# Designing a nanobody against a TusA-related sulfurtransferase

The target is the TusA-related sulfurtransferase from Clostridium gasigenes.

Target sequence: MILIDGRGLSCPQPVVLTKKGLVEDKKGIDILVDCNTAKQNIIRYCEGVGYKVTIESKDEDILLKIRK

Starting nanobody, numbered sequentially along the chain: QVQLVESGGGLVQAGGSLRLSCAASGLALSDKITGWFRQAPGKEREFVAAIFRVGFTSYADSVKGRFTISRDNSKNTQYLQMNSLKPEDTAVYYCAAVDGLIFRSDDSNAYWGQGTQVTVSS

Predicted structure:
Amino acid sequence: MILIDGRGLSCPQPVVLTKKGLVEDKKGIDILVDCNTAKQNIIRYCEGVGYKVTIESKDEDILLKIRK
Amino acid sequence: QVQLVESGGGLVQAGGSLRLSCAASGLALSDKITGWFRQAPGKEREFVAAIFRVGFTSYADSVKGRFTISRDNSKNTQYLQMNSLKPEDTAVYYCAAVDGLIFRSDDSNAYWGQGTQVTVSS
């Protein structure tokens, strides 16, 4: 299990961290982001490679729970 | 010097409850990802629960609905409330905190406590 705080990163970086985390732990990861572009890109990538994404939001912060 | 000190472990009957505490010194938990891992004899250390800097929580599927992680920033202490305990919850429970962006069970950048034994008897 890997948990990643991706807030404050430029929009491509959270997707890069997601890809790397899923290589290291194929069962899934949690990643926190603070922009909608990063959220949408992570969802698109993860669903395209066979993961399910559950989302929790509070204010501008978005936690993505990524599971097979 | 950073220290994480766990307390509140012990022997409890199945169905019972325990509350673990982890008091930190030398670092502030409020700006970290912090949480709990556990290790049973002969098994790999496994994730139990974590709390992010902004208060989001994550739980292992095996403990969802039974365990609750919380943090009291004024005391620089995190807690794990464990309810409906089962014999399979028997393990050494470790407090952990990461001074960085990534929280993982084998991260050399993580701070770890010495562990507290939880034993659940049937």

All structures and binding effects here are computed predictions that await experimental testing.

## Trial 1: S to I at position 58

Engineered into the starting design, this CDR2 mutation is predicted to preserve binding. S58 hydrogen-bonds to target D30, whereas I58 rests against target L3 and L63. The hydrophobic contact may compensate for the lost polar one. The starting design remains the current lead.

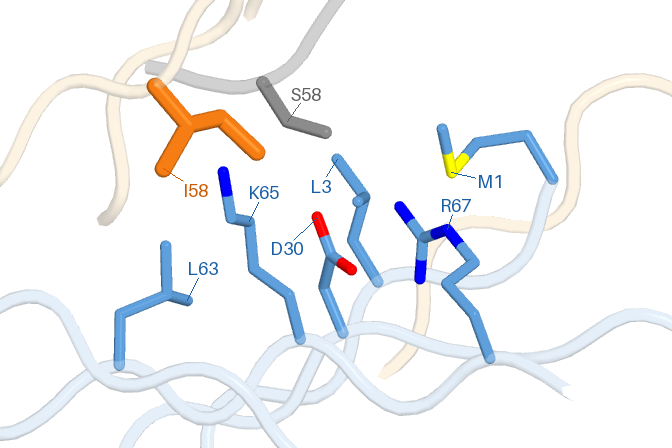
S to I at position 58 near target L3, D30 and L63, with the old side chain gray, the new one orange and target residues blue. These views use one predicted model apiece and draw its polar contacts as dashes; the text counts only contacts that most of the models share.

## Trial 2: L to E at position 101

This CDR3 mutation is worth a look because it hardly moves predicted binding. E101 keeps the backbone hydrogen bond to target D5 and adds packing there. A bond between backbones needs no particular side chain, which may explain the tolerance. The mutation is not kept.

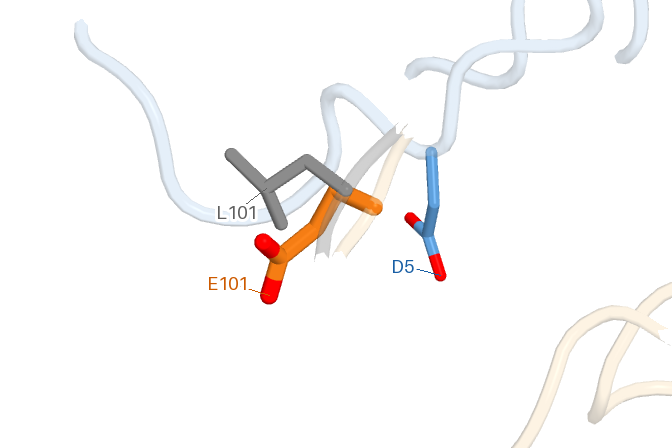
L to E at position 101, beside target D5.

## Trial 3: F to W at position 103 and R to Y at position 104

The predicted effect of this CDR3 pair is neutral. W103, like F103, touches target L3 and hydrogen-bonds to its backbone. Y104 gives up the salt bridge to target E24 and lies against target I2, while binder S105 gains a backbone bond to target M1. These changes plausibly cancel, and the current lead stands.

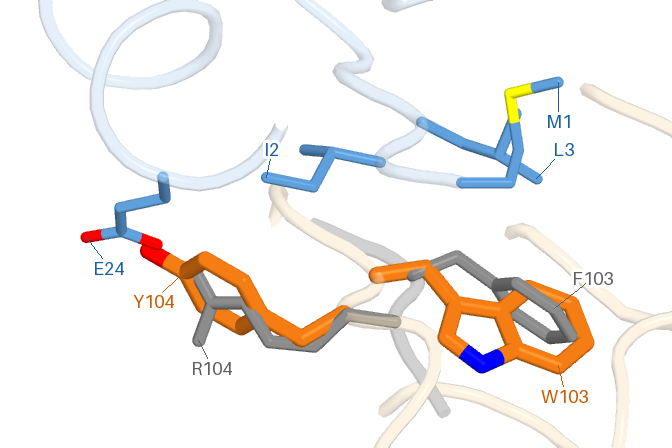
F to W at position 103 and R to Y at position 104, with target M1, I2, L3 and E24.

## Trial 4: F to R at position 52

It seems from the prediction that this CDR2 variant binds less strongly than the current lead. F52 sits against target L3, L32 and L63. R52 hydrogen-bonds to the target backbone at I4 and D30 but loses L63, and binder R53 loses its salt bridge to target D5. A charge probably suits this leucine patch poorly, and F52 stays.

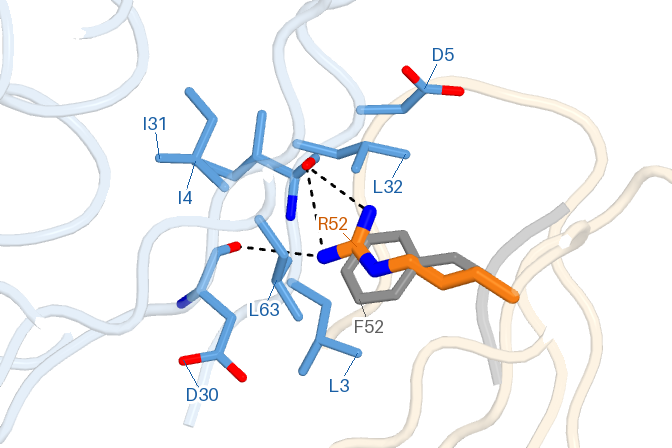
F to R at position 52, among target L3, I4, D30, L32 and L63.

## Trial 5: V to S at position 54

Compared with the current lead, this CDR2 mutation produces tighter predicted binding. V54 only touches target D61, whereas S54 hydrogen-bonds to it and contacts target R7. A hydroxyl likely suits these charged loop residues better than methyl groups do. Binder framework residues D61 and K64 also gain salt bridges to target K65 and E56, respectively. S54 is carried forward.

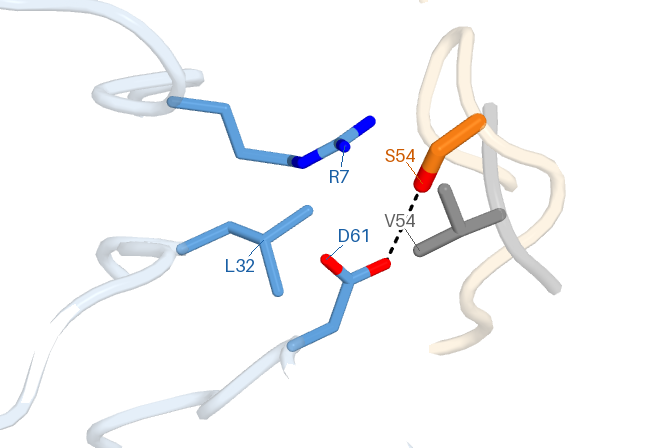
V to S at position 54, with target R7, L32 and D61.

## Trial 6: I to R at position 33 and S to H at position 58

Built into the current lead, these mutations greatly loosen predicted binding. In CDR1, I33 only grazes target L3 and D5, while R33 forms a salt bridge with D5. H58 keeps the bond to target D30 and reaches target L3 and L63. However, binder R53 loses its own bridge to target D5, and binder F52 loses target L32 and L63. The new side chains may displace better contacts, though neither can be blamed alone. Both are dropped.

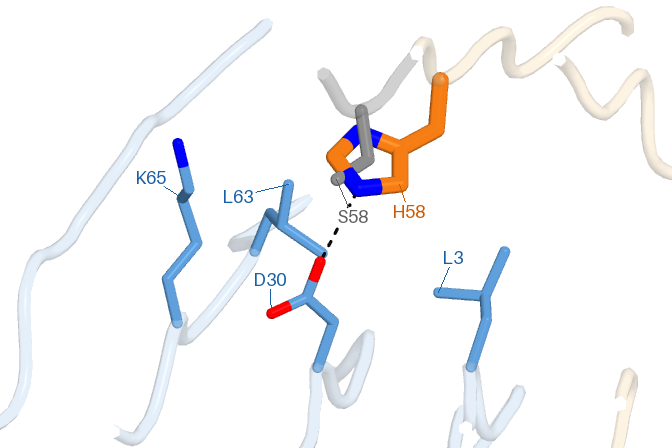
S to H at position 58, with target L3, D30, L63 and K65.

## Trial 7: R to H at position 53 and R to N at position 104

This pair deserves attention because it severely impairs predicted binding. H53 trades the salt bridge to target D5 for a hydrogen bond to target R7. N104 still touches target I2 but loses the bridge to target E24. Removing both charge pairs at once may be the cause, and the current lead is unchanged.

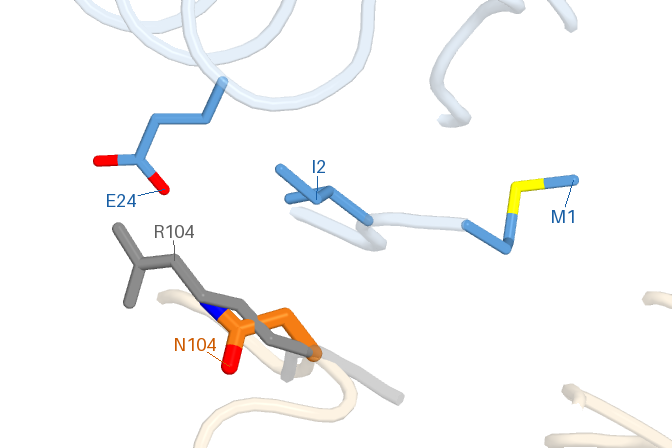
R to N at position 104, with target M1, I2 and E24.

## Trial 8: R to S at position 53 and L to F at position 101

For this pair, the computed verdict is essentially no effect. S53 replaces the salt bridge with hydrogen bonds to target D5 and R7, and F101 keeps the backbone bond to target D5. The bridge therefore appears replaceable in this combination. Neither mutation is kept.

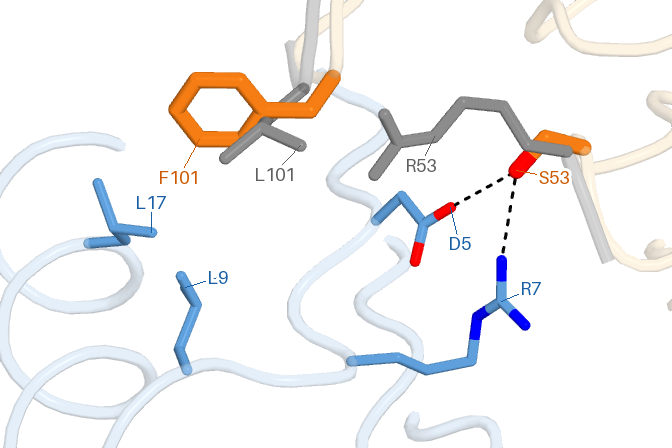
R to S at position 53 and L to F at position 101, with target D5, R7, L9 and L17.

## Trial 9: I to F at position 33 and R to K at position 104

As modelled, this variant seems to bind more strongly than the current lead. Where I33 makes only glancing contact, F33 lies along target L3, I4 and D5. K104 retains arginine's contact with target I2 and salt bridge to target E24. Better filling by the ring is a plausible reason, but the two mutations are not tested separately. Both are carried forward.

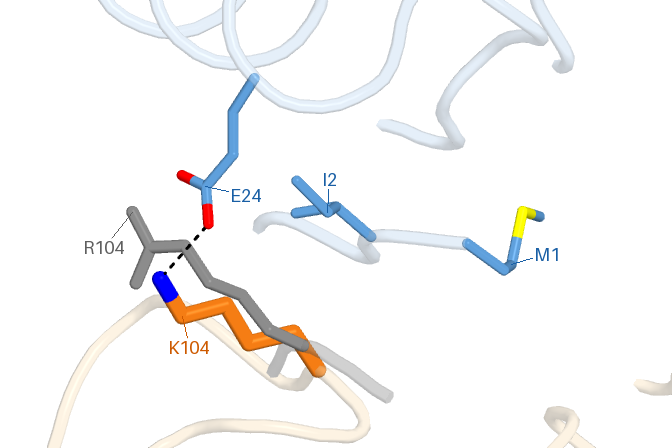
R to K at position 104, with target M1, I2 and E24.

## Trial 10: R to N at position 53 and D to S at position 106

Against the current lead, these mutations produce looser predicted binding. S106 in CDR3 removes a negative charge near target E24, which in principle relieves repulsion. Yet N53 holds target D5 by a hydrogen bond and packing instead of a salt bridge, and binder S54 loses target R7 and D61. These losses may outweigh any relief. The pair is dropped.

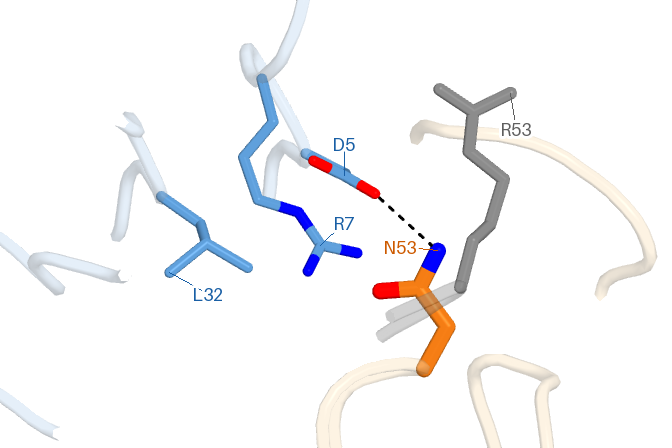
R to N at position 53, with target D5, R7 and L32.

## Trial 11: L to I at position 101 and F to L at position 103

Engineered into the current lead, these mutations tighten predicted binding. Both backbone bonds, to target D5 and L3, persist. L103 gives up the ring's packing against target L3, while I101 now presses against target D5, where binder R53 also gains packing and a backbone hydrogen bond. The pair may let the loops settle closer around that aspartate. Both are carried forward.

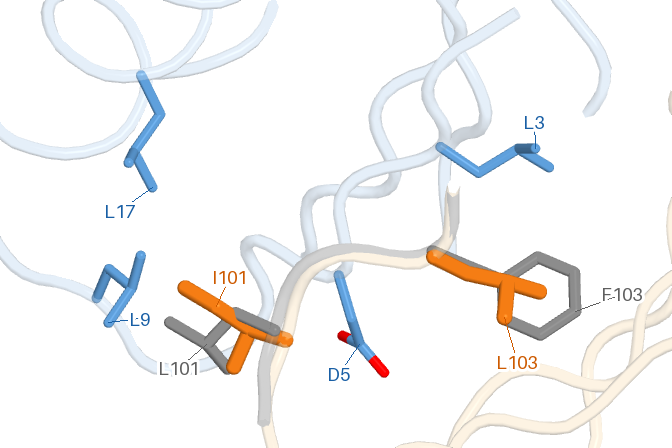
L to I at position 101 and F to L at position 103, with target L3, D5, L9 and L17.

## Trial 12: S to V at position 105

This CDR3 mutation is instructive because it leaves predicted binding about the same. Serine and valine both merely brush target M1, so the side chain probably contributes little. S105 stays.

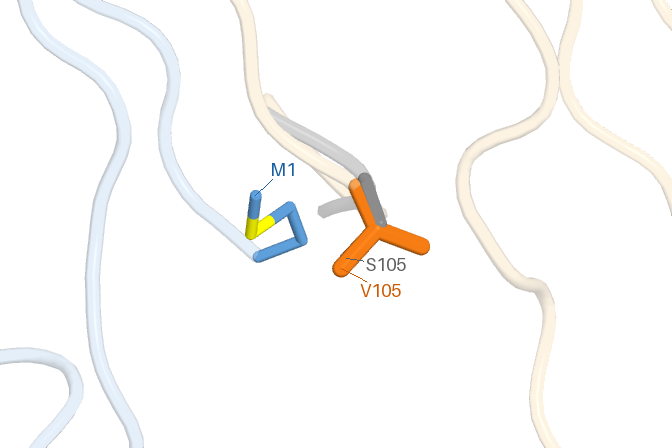
S to V at position 105, beside target M1.

## Trial 13: T to S at position 34

The predicted effect of this CDR1 mutation is negligible. Neither residue makes lasting contact with the target, so the lost methyl group is presumably not missed. T34 stays.

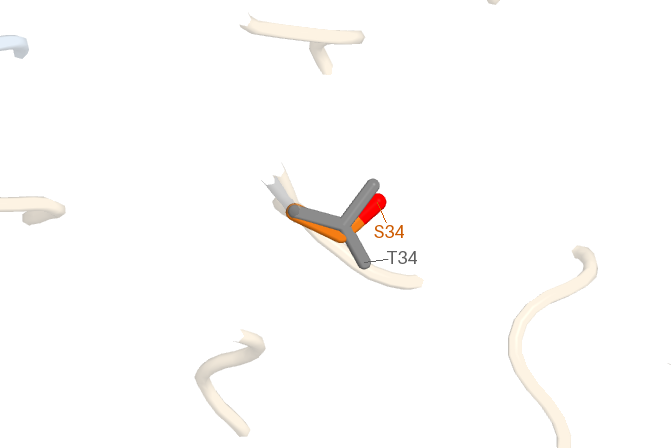
T to S at position 34, with no target residue close enough to draw.

## Trial 14: R to S at position 53 and S to N at position 54

This variant appears, by prediction, to bind less strongly than the current lead. N54 keeps serine's contacts with target R7 and D61. S53 hydrogen-bonds to target D5 and R7 but lacks arginine's salt bridge and packing, and both framework salt bridges disappear. Since S53 is tolerated in trial 8, the cost may depend on its partner mutation or on the changed surroundings. Neither is kept.

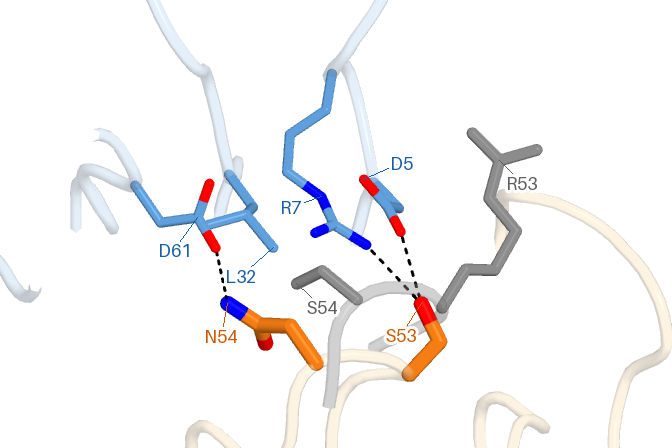
R to S at position 53 and S to N at position 54, with target D5, R7 and D61.

## Trial 15: F to G at position 52

Compared with the current lead, this mutation produces far looser predicted binding. F52 contacts target L3, D5, L32 and L63, whereas glycine holds none of them, and binder R53 loses part of its grip on target D5. Removing the ring probably leaves a gap over the leucine patch. F52 stays.

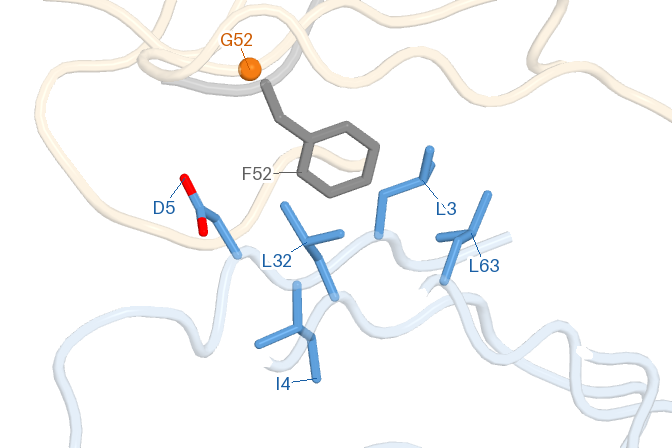
F to G at position 52, with target L3, D5, L32 and L63.

## Trial 16: F to I at position 52

Introduced into the current lead, this mutation sharply loosens predicted binding. I52 retains target D5 and L32 and gains a backbone hydrogen bond with target R7, but misses L3 and L63. Binder S54 also loses target R7 and D61. Hydrophobicity alone seems insufficient without the ring's reach and shape, and the mutation is dropped.

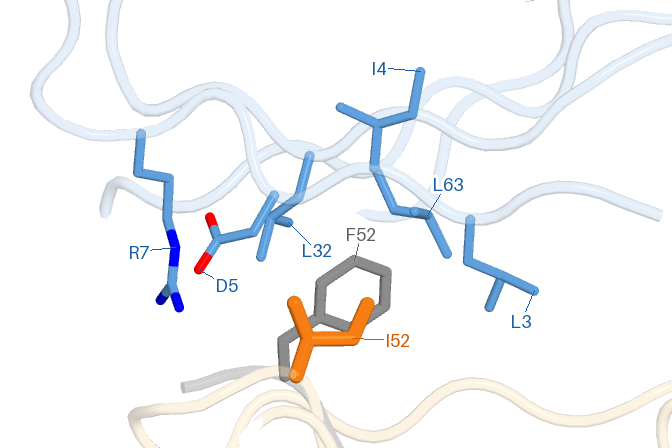
F to I at position 52, with target L3, D5, R7, L32 and L63.

## The final design

The best design comes from trial 11 and is predicted to bind far more strongly than the start, with a confidently modelled interface. Its new residues are F33, S54, I101, L103 and K104.

Final sequence: QVQLVESGGGLVQAGGSLRLSCAASGLALSDKFTGWFRQAPGKEREFVAAIFRSGFTSYADSVKGRFTISRDNSKNTQYLQMNSLKPEDTAVYYCAAVDGIILKSDDSNAYWGQGTQVTVSS

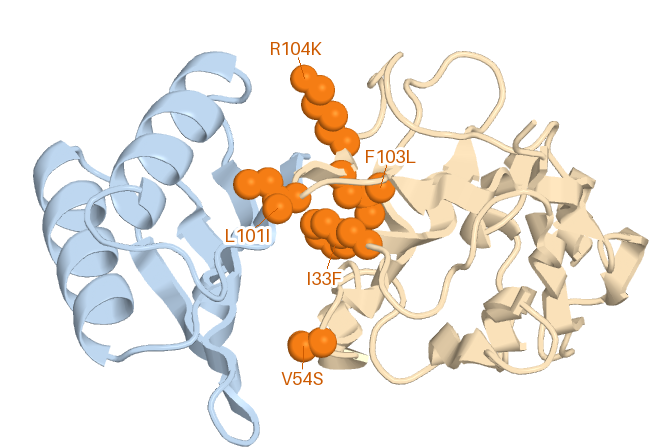
The final complex, with the target pale blue, the binder pale orange and side chains that differ from the start as orange spheres.

## What this target wants from a binder

The predictions favor aromatic cover for the target's strand residues L3, L32 and L63, shared among binder F33, F47, F52 and F56. The evidence is clearest at position 52, where arginine, glycine and isoleucine all fare worse than phenylalanine. F33 is tested only in a pair, and F47 and F56 are never varied.

Around this patch, the predictions favor polar partners for the target's acids: binder R53 for D5, a small hydroxyl at position 54 for D61, and a positive residue at position 104 for E24, although each salt bridge proves dispensable in one combination. CDR3 pairs its backbone with target L3 and D5 and tolerates several side chains, with the aliphatic combination of I101 and L103 preferred.

The mutations tried at binder positions 34 and 105 offer no predicted gain. The changes to avoid are shrinking or charging position 52, removing the positive charges at 53 and 104 together, and adding new contacts at the expense of those made by F52 and R53.